Scientist: The target is a Card1-like endonuclease domain-containing protein from Pseudomonadota. Its site combines strands, helices and loops, with hydrophobic side chains among polar ones.

The target sequence is: MIFNNNDSLQYIKGAWFEEYFFLLAKEIPGIQDIALNIKIDSMQENTEEKNEIDVAILYRNVLYVLECKTVNYNKQRDKARDALYKLETLKKLGGLRTQMAFISYHSLPQSVIDRATGAKIKIFEEKDLHNLKAHLEHWMQQ

The starting nanobody is: QVQLQESGGGLVQPGGSLRLSCAASGTLDSIDLMGWYRQAPGKERELVASIFKRGSTFYAESVEGRFTISRDNVKNTLYLQMNSLKPEDTAMYYCRDVFGSSWGQGTQVTVSS

Modelled complex:
């Protein structure tokens, strides 16, 4: 299988993010460590949010936590609240040197983008996924 | 699931050292990211140091270069070596799974002349 950045969208949508992020860790200089599918305790009642974190990356002594979402939040706005609450809670647990990203298979409603930006959560939407490696690299280097 | 118990705190003078221990009831290999937190009076808990399952480490800026997190998988114990201690390091220190939900009793560190 030949993997490249132009195929990133298909991997993420097909739930193959483990292989994508593991290969990405090998290609970005300075990544110190990576953990995938990190189990966490339940944070919310009556939610479809998984009790797992998709990806945690250690880069230049900063912890980057990434959540990949396949839900179309334009149609399910109440589920966006649950997803953002999870990330906000994880950011508090990880502390000041923890950065969070919300990686969406779909374009996001502006209200979701605004709340994420206000909570200092990085957004990568559908349009960003074809070049996700470069976007992640730029974000982590800042 | 894994039970964690902190120890090793105490009273030290500025510039002194302490080594904190965190004994686990099960294997630390089951936890992807372990950490030490601290809470000073009137302040929120903050992550001080963490260690990935594979051994890579992460530190808060305020302790970088002075504190060292490590683990011993044979003894199932997490350590925090604290050197060059300052009064602002005075706090209750906790070990835990970074993304876990429960807190132990902690161990008090007091840095005072």
């Amino acid at each position: 299988m030949i993997f490249n950045n132009n195929d990133s969208l298909q991997y993420i949508k097909g739930a193959w993010f483990e292989e994508y992020f593991f290969l990405l860790a090998k290609e970005i200089p300075g990544i110190q460590d990576i953990a995938l599918n990190i189990k966490i305790d339940s944070m919310q009642e009556n939610t479809e949010e998984k009790n797992e974190i998709d990806v945690a990356i250690l880069y230049r002594n900063v912890l980057y936590v990434l959540e990949c979402k396949t839900v179309n939040y334009n149609k399910q706005r109440d589920k966006a609240r649950d997803a953002l609450y999870k990330l906000e809670t994880l950011k508090k647990l990880g502390g000041l040197r923890t950065q969070m990203a919300f990686i969406s298979y779909h374009s996001l409603p502006q209200s979701v983008i605004d709340r994420a930006t206000g909570a200092k959560i990085k957004i990568f939407e559908e349009k960003d996924l074809h070049n996700l490696k470069a976007h992640l690299e730029h974000w982590m280097q800042q | 699931q894994v039970q964690l118990q902190e120890s090793g705190g105490g009273l030290v003078q500025p510039g002194g050292s302490l080594r904190l221990s965190c004994a686990a009831s099960g294997t630390l290999d089951s936890i992807d990211l372990m950490g030490w937190y601290r809470q000073a009076p009137g302040k929120e808990r903050e992550l001080v140091a963490s260690i990935f399952k594979r051994g890579s480490t992460f530190y808060a800026e305020s302790v970088e270069g002075r504190f060292t997190i490590s683990r011993d998988n044979v003894k199932n114990t997490l350590y925090l070596q604290m050197n060059s201690l300052k009064p602002e390091d005075t706090a209750m220190y906790y070990c835990r799974d970074v993304f876990g939900s429960s807190w132990g009793q902690g161990t008090q560190v007091t840095v005072s002349s």

Colleague: Every structure and binding verdict here comes from computation, with nothing measured. Numbering runs sequentially along each chain, and all mutations are in the binder.

Initially, binder Phe52 in CDR2 rests against target Asp33, Ala35, Leu58 and Leu63, while CDR1 meets target Ile38 and Leu63, and CDR3 reaches target Ile40 and Asp41. This design is our template until a better mutant replaces it.

Scientist: Where does the Leu33Pro/Arg54His mutant land relative to the template?

Colleague: Far below it in the predictions. Binder Leu33 contacts target Leu63, whereas binder Arg54 only grazes target Asp33. Proline may distort CDR1, but the mutant has no reliable pose to confirm that.

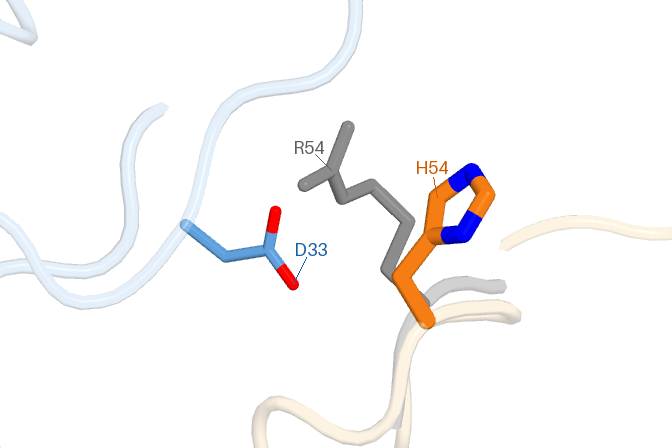
Arg54His overlaid on the template's pose near target Asp33, with the old side chain gray, the new one orange and target residues blue. Each close-up shows one of several predicted models, with close polar atoms joined by dashes; the text follows the consensus of the predictions, so the two can differ.

Scientist: Could Asp32Arg/Phe52Leu give the binder a tighter hold on the target?

Colleague: No, a far looser hold is predicted, with no dependable pose. Binder Asp32 lies against target Ile38, and arginine reverses its charge and adds length. Leucine probably covers less of the hydrophobic patch beneath binder Phe52.

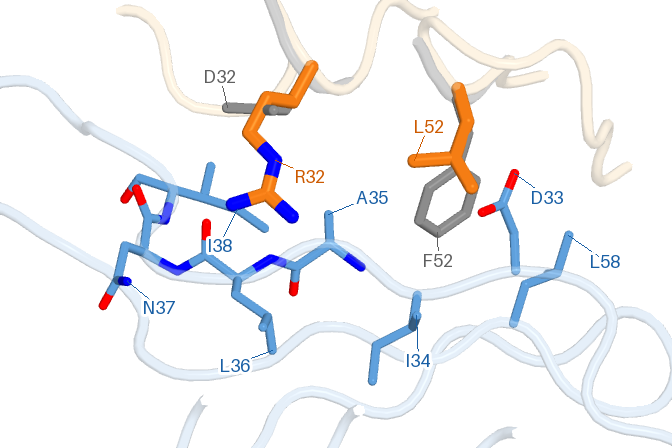
Asp32Arg/Phe52Leu overlaid on the template's pose, with target Ala35, Ile38 and Leu58.

Scientist: Will the target be bound less tightly after Asp32Asn/Phe52Leu?

Colleague: Yes, much less tightly, by prediction, and the placement is again uncertain. Asparagine is a milder replacement beside target Ile38, so suspicion falls on the shared loss of binder Phe52, though neither mutant isolates it.

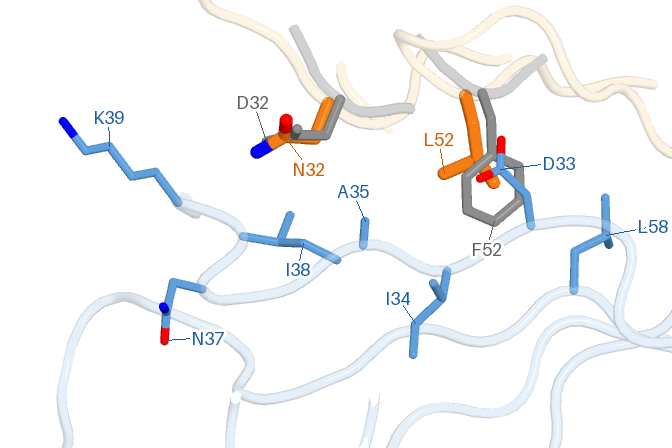
Asp32Asn/Phe52Leu with target Ala35, Ile38 and Leu58.

Scientist: Does Ser56Val/Thr57Asp weaken or strengthen binding?

Colleague: It greatly weakens predicted binding. Binder Ser56 hydrogen-bonds to target Asp33 and the Gln32 backbone, and valine lacks its hydroxyl. Binder Thr57 makes only glancing contact, but aspartate adds negative charge near an acidic target residue. Without a trustworthy pose, both explanations are guesses.

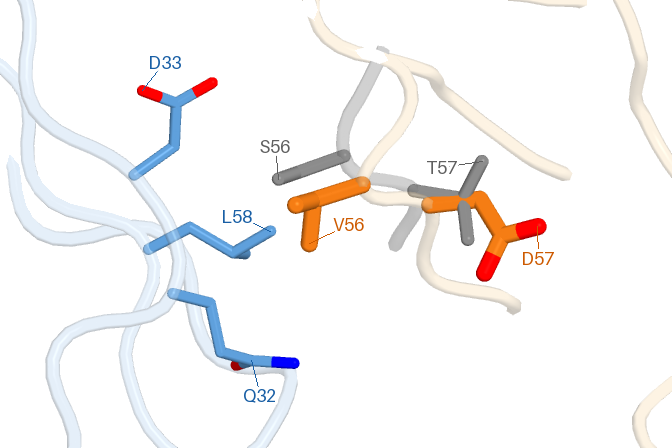
Ser56Val/Thr57Asp with target Gln32, Asp33 and Leu58.

Scientist: Does Leu33Tyr/Tyr59Phe leave affinity intact?

Colleague: No, predicted affinity drops, and the pose is unresolved. Binder Tyr59 bonds to target Asn61 and Arg97 through its backbone, which phenylalanine retains. That makes a bulky tyrosine crowding target Leu63 the likelier problem.

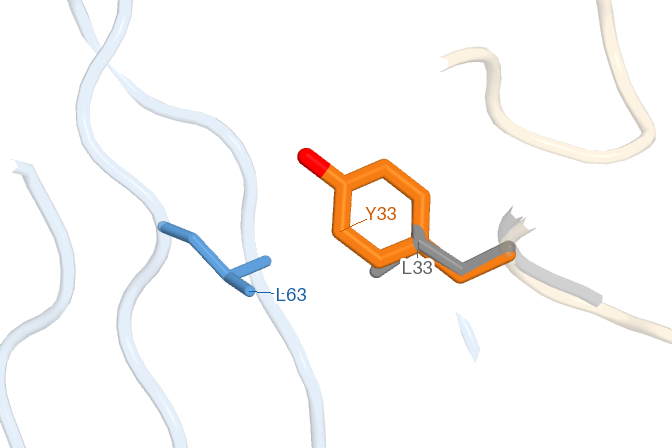
Leu33Tyr beside target Leu63.

Scientist: Is Asp32Gln/Gly55Ala something I'd regret ordering, binding-wise?

Colleague: Probably; computed binding gets worse. Glutamine lengthens the side chain beside target Ile38. Binder Gly55 has no lasting target contact, though alanine could strain the CDR2 turn. No convincing pose emerges to settle it.

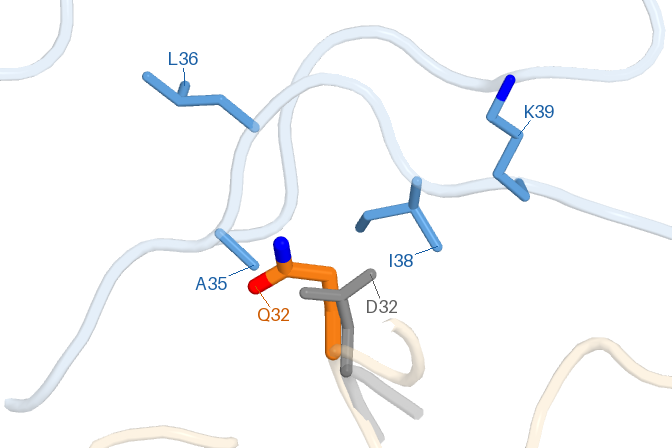
Asp32Gln with target Ala35, Leu36 and Ile38.

Scientist: Where does Phe52Tyr/Phe58Trp land against the template?

Colleague: Far below, as modelled, and it cannot be placed reliably. Tyrosine brings a hydroxyl to binder Phe52's largely nonpolar patch. Binder Phe58 fits against target Leu58, Asn61 and Arg97, where tryptophan may be too large.

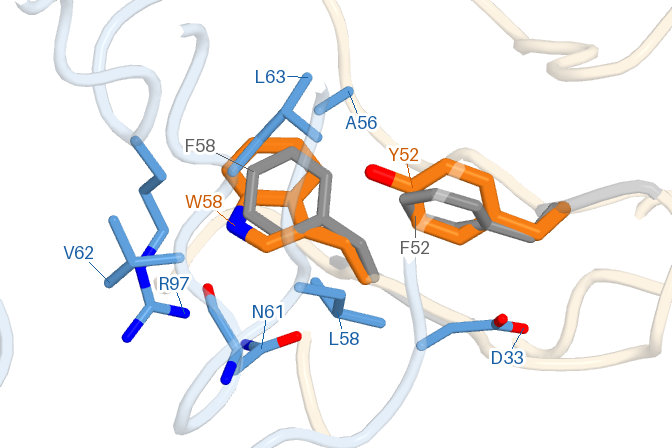
Phe52Tyr/Phe58Trp overlaid on the template's pose, with target Leu58, Leu63 and Arg97.

Scientist: Could Phe58His/Phe99Val tighten the hold?

Colleague: Yes, a much tighter hold is predicted. Binder His58 keeps target Leu58 and Arg97, exchanges Asn61 for Val62 and Leu63, and hydrogen-bonds to the Arg97 backbone, which a phenylalanine ring cannot do. In CDR3, binder Phe99 touches target Ile40, Ile53 and Leu90, while valine meets target Asn37 and Asp54 instead.

The binder seems to resettle: its Asp32 and Leu47 gain hydrogen bonds to the target backbone at Leu36 and Leu93, respectively, while binder Tyr37 and Ser56 lose their bonds to that backbone. Either mutation could be responsible, and both enter the template.

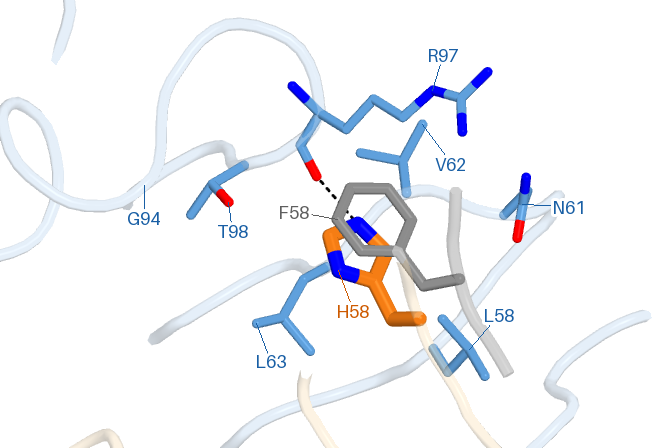
Phe58His with target Leu58, Val62, Leu63 and Arg97.

Scientist: Will the target be bound less tightly after Asp32Asn/Ser56Gly?

Colleague: No, more tightly, the prediction says. Binder Asn32 keeps the bond to target Leu36's backbone but leaves Ala35. Binder Gly56 bonds to target Asp33 through its own backbone, perhaps letting CDR2 sit closer than serine allows. Binder Glu61 gains target Arg97, and binder Val99 trades target Asp54 for Ile38 and Ile40. This becomes the template.

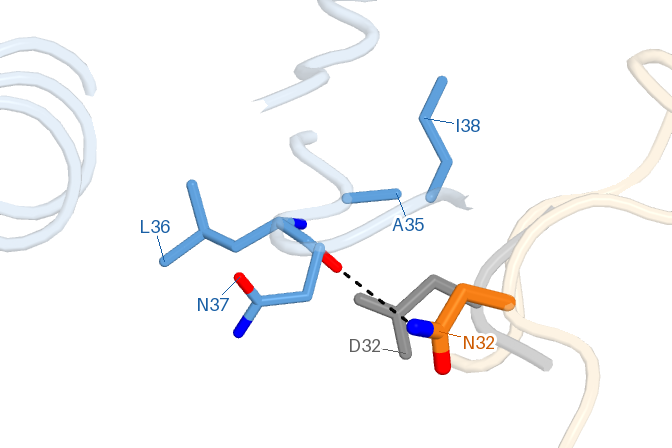
Asp32Asn with target Ala35, Leu36 and Ile38.

Scientist: Does Leu33Gln/Arg54Gln weaken or strengthen binding?

Colleague: It sharply weakens computed binding and leaves no credible pose. Polar glutamine is probably a poor substitute for binder Leu33 against target Leu63, although losing binder Arg54's charge near target Asp33 may also matter.

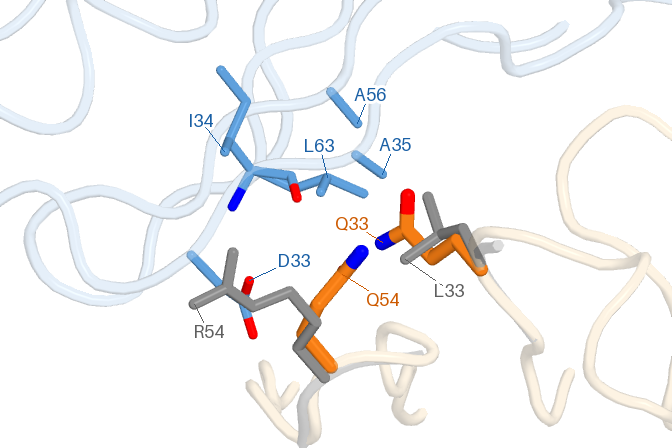
Leu33Gln/Arg54Gln overlaid on the template's pose, with target Asp33 and Leu63.

Scientist: Does Leu33Trp/Arg54Thr leave affinity intact?

Colleague: No, expected affinity falls steeply, again with an uncertain pose. Tryptophan is hydrophobic but may not fit leucine's space beside target Leu63. Binder Arg54 is also lost, so the causes remain entangled.

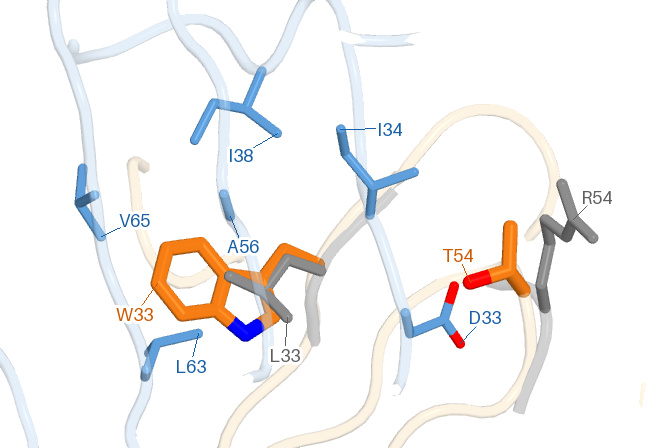
Leu33Trp/Arg54Thr overlaid on the template's pose, with target Asp33, Ile38 and Leu63.

Scientist: Would I regret ordering Asp29Ser/Arg96Pro?

Colleague: Not really; predicted binding is about unchanged, so the template stays. Binder position 29 in CDR1 has no steady partner either way, and proline in CDR3 removes only faint contacts with target Leu90 and Leu93. Other shifts may cancel: binder Leu33 moves from target Leu63 to Ile38, and binder Val98 gains target Lys39 and Ile40 as binder Val99 releases target Ile38 and Ile40.

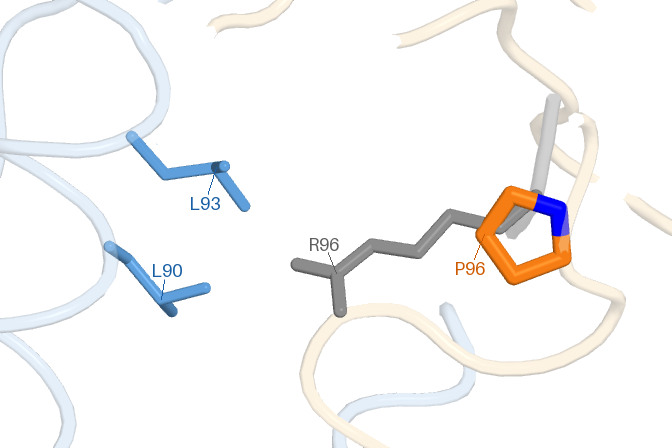
Arg96Pro with target Leu90 and Leu93.

Scientist: Where does Asp29Ser/Asp97Gln land relative to the template?

Colleague: Below it, by prediction. Neither position holds the target before or after, so the effect looks indirect. Binder Val99 loses target Ile38 and Ile40, and binder Trp103 loses target Leu93, with no new contacts to compensate.

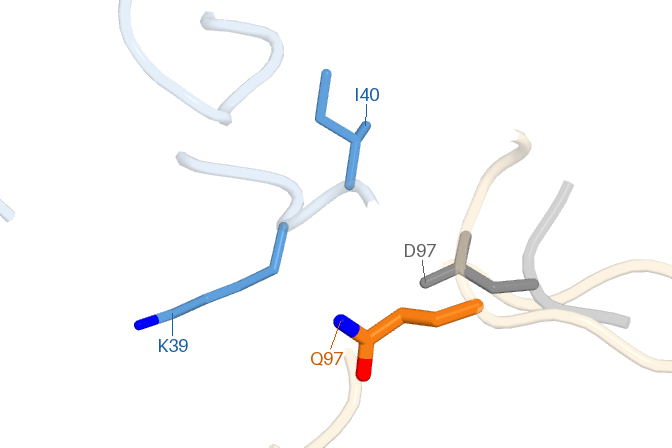
Asp97Gln with target Lys39 and Ile40.

Scientist: Could Phe52Leu/Ser101Pro give a tighter hold?

Colleague: No, the modelled hold is far looser. Binder Leu52 still meets target Asp33, Ile34, Ala35 and Ala56, but misses Leu58 and Leu63, suggesting that the ring's reach matters. Proline also removes binder Ser101's hydrogen bond to target Asp41, and binder Glu61 and Val99 lose packing.

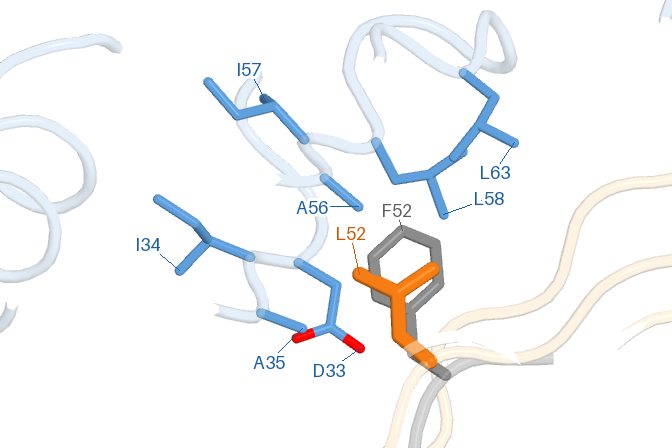
Phe52Leu with target Ala35, Ala56, Leu58 and Leu63.

Scientist: Will the target be bound less tightly after Leu33Ile/Thr57Ser?

Colleague: Yes, much less tightly in the predictions. Where binder Leu33 nestles against target Leu63, isoleucine only brushes target Ile38, Ala56 and Leu63. Binder position 57 stays marginal. Isoleucine branches nearer the backbone, so shape may matter as much as hydrophobicity.

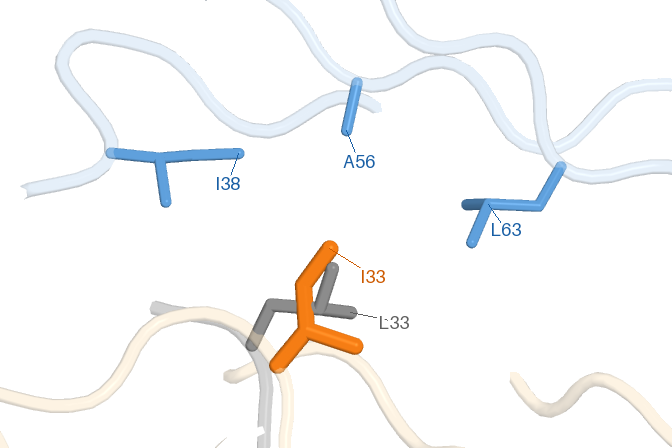
Leu33Ile with target Ile38, Ala56 and Leu63.

Scientist: Does Gly56Ser/Val99Phe weaken or strengthen binding?

Colleague: It greatly weakens predicted binding. Both starting residues return: serine regains the target Gln32 backbone, and phenylalanine exchanges target Ile38 for Ile53 and Leu63. Despite some other gains, binder Asn32 and Leu47 lose their bonds to target Leu36 and Leu93, and binder Phe52 loses target Ala56. The larger side chains may disturb how the binder seats, even with its His58 present.

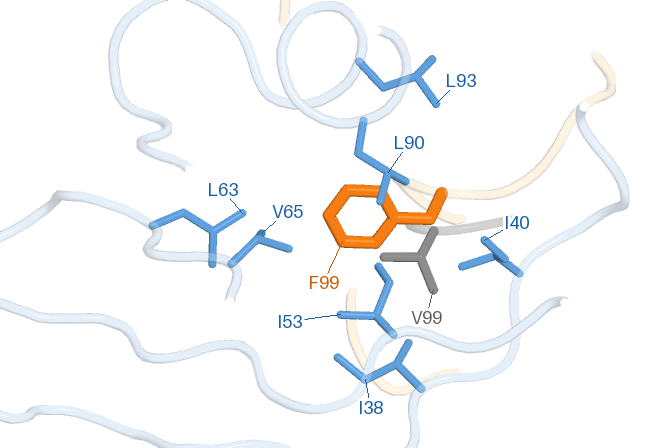
Val99Phe with target Ile40, Ile53, Leu63 and Leu90.

Scientist: Does Arg96Pro/Asp97Gln leave affinity intact?

Colleague: No, predicted affinity actually increases, and the pair joins the template. Binder Arg96's light touch on target Leu90 and Leu93 disappears, and neither new residue steadily contacts the target, so they may reshape CDR3. Binder Val98 gains target Ile40, and binder Ser102's backbone bonds to target Asp41. Binder Leu33 shifts from target Leu63 to Ile38, while binder Val99 leaves target Ile38 and Leu90. Neither mutation helps alongside Asp29Ser, so they may cooperate, or Asp29Ser may mask a benefit.

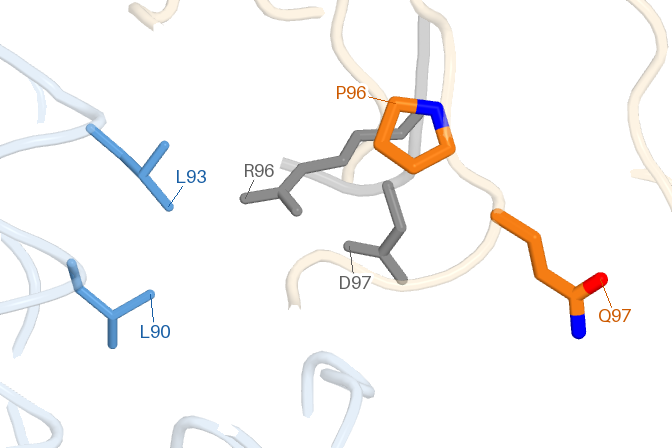
Arg96Pro/Asp97Gln with target Leu90 and Leu93.

Scientist: Which design is best overall?

Colleague: The one carrying Asp32Asn/Ser56Gly/Phe58His/Arg96Pro/Asp97Gln/Phe99Val. It is predicted to bind far better than the start, with a confidently modelled interface.

Its sequence is: QVQLQESGGGLVQPGGSLRLSCAASGTLDSINLMGWYRQAPGKERELVASIFKRGGTHYAESVEGRFTISRDNVKNTLYLQMNSLKPEDTAMYYCPQVVGSSWGQGTQVTVSS

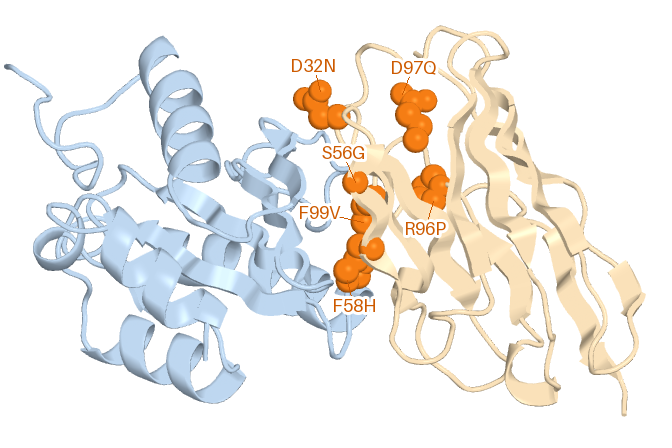
The final complex, with the target pale blue, the binder pale orange and side chains that differ from the start as orange spheres.

Scientist: What does this target want from a binder?

Colleague: The predictions favor a CDR2 with Phe52 spanning the hydrophobic patch around target Ala35, Leu58 and Leu63, and binder His58 combining packing with a bond to target Arg97's backbone. They also favor leucine at binder position 33 and small residues at 56 and 99.

Hydrogen bonds involving backbone surround that core: binder Asn32 to target Leu36, binder Leu47 to target Leu93, and binder Tyr59 to target Asn61 and Arg97. Binder Glu64 adds a salt bridge to that arginine. With Pro96 and Gln97 together, CDR3 lies along target Lys39 through Ser42.

Because the mutations come in pairs, individual blame is tentative. Still, the predictions argue against replacing binder Leu33 or Phe52, even conservatively, and against adding bulk at binder positions 56, 58 and 99.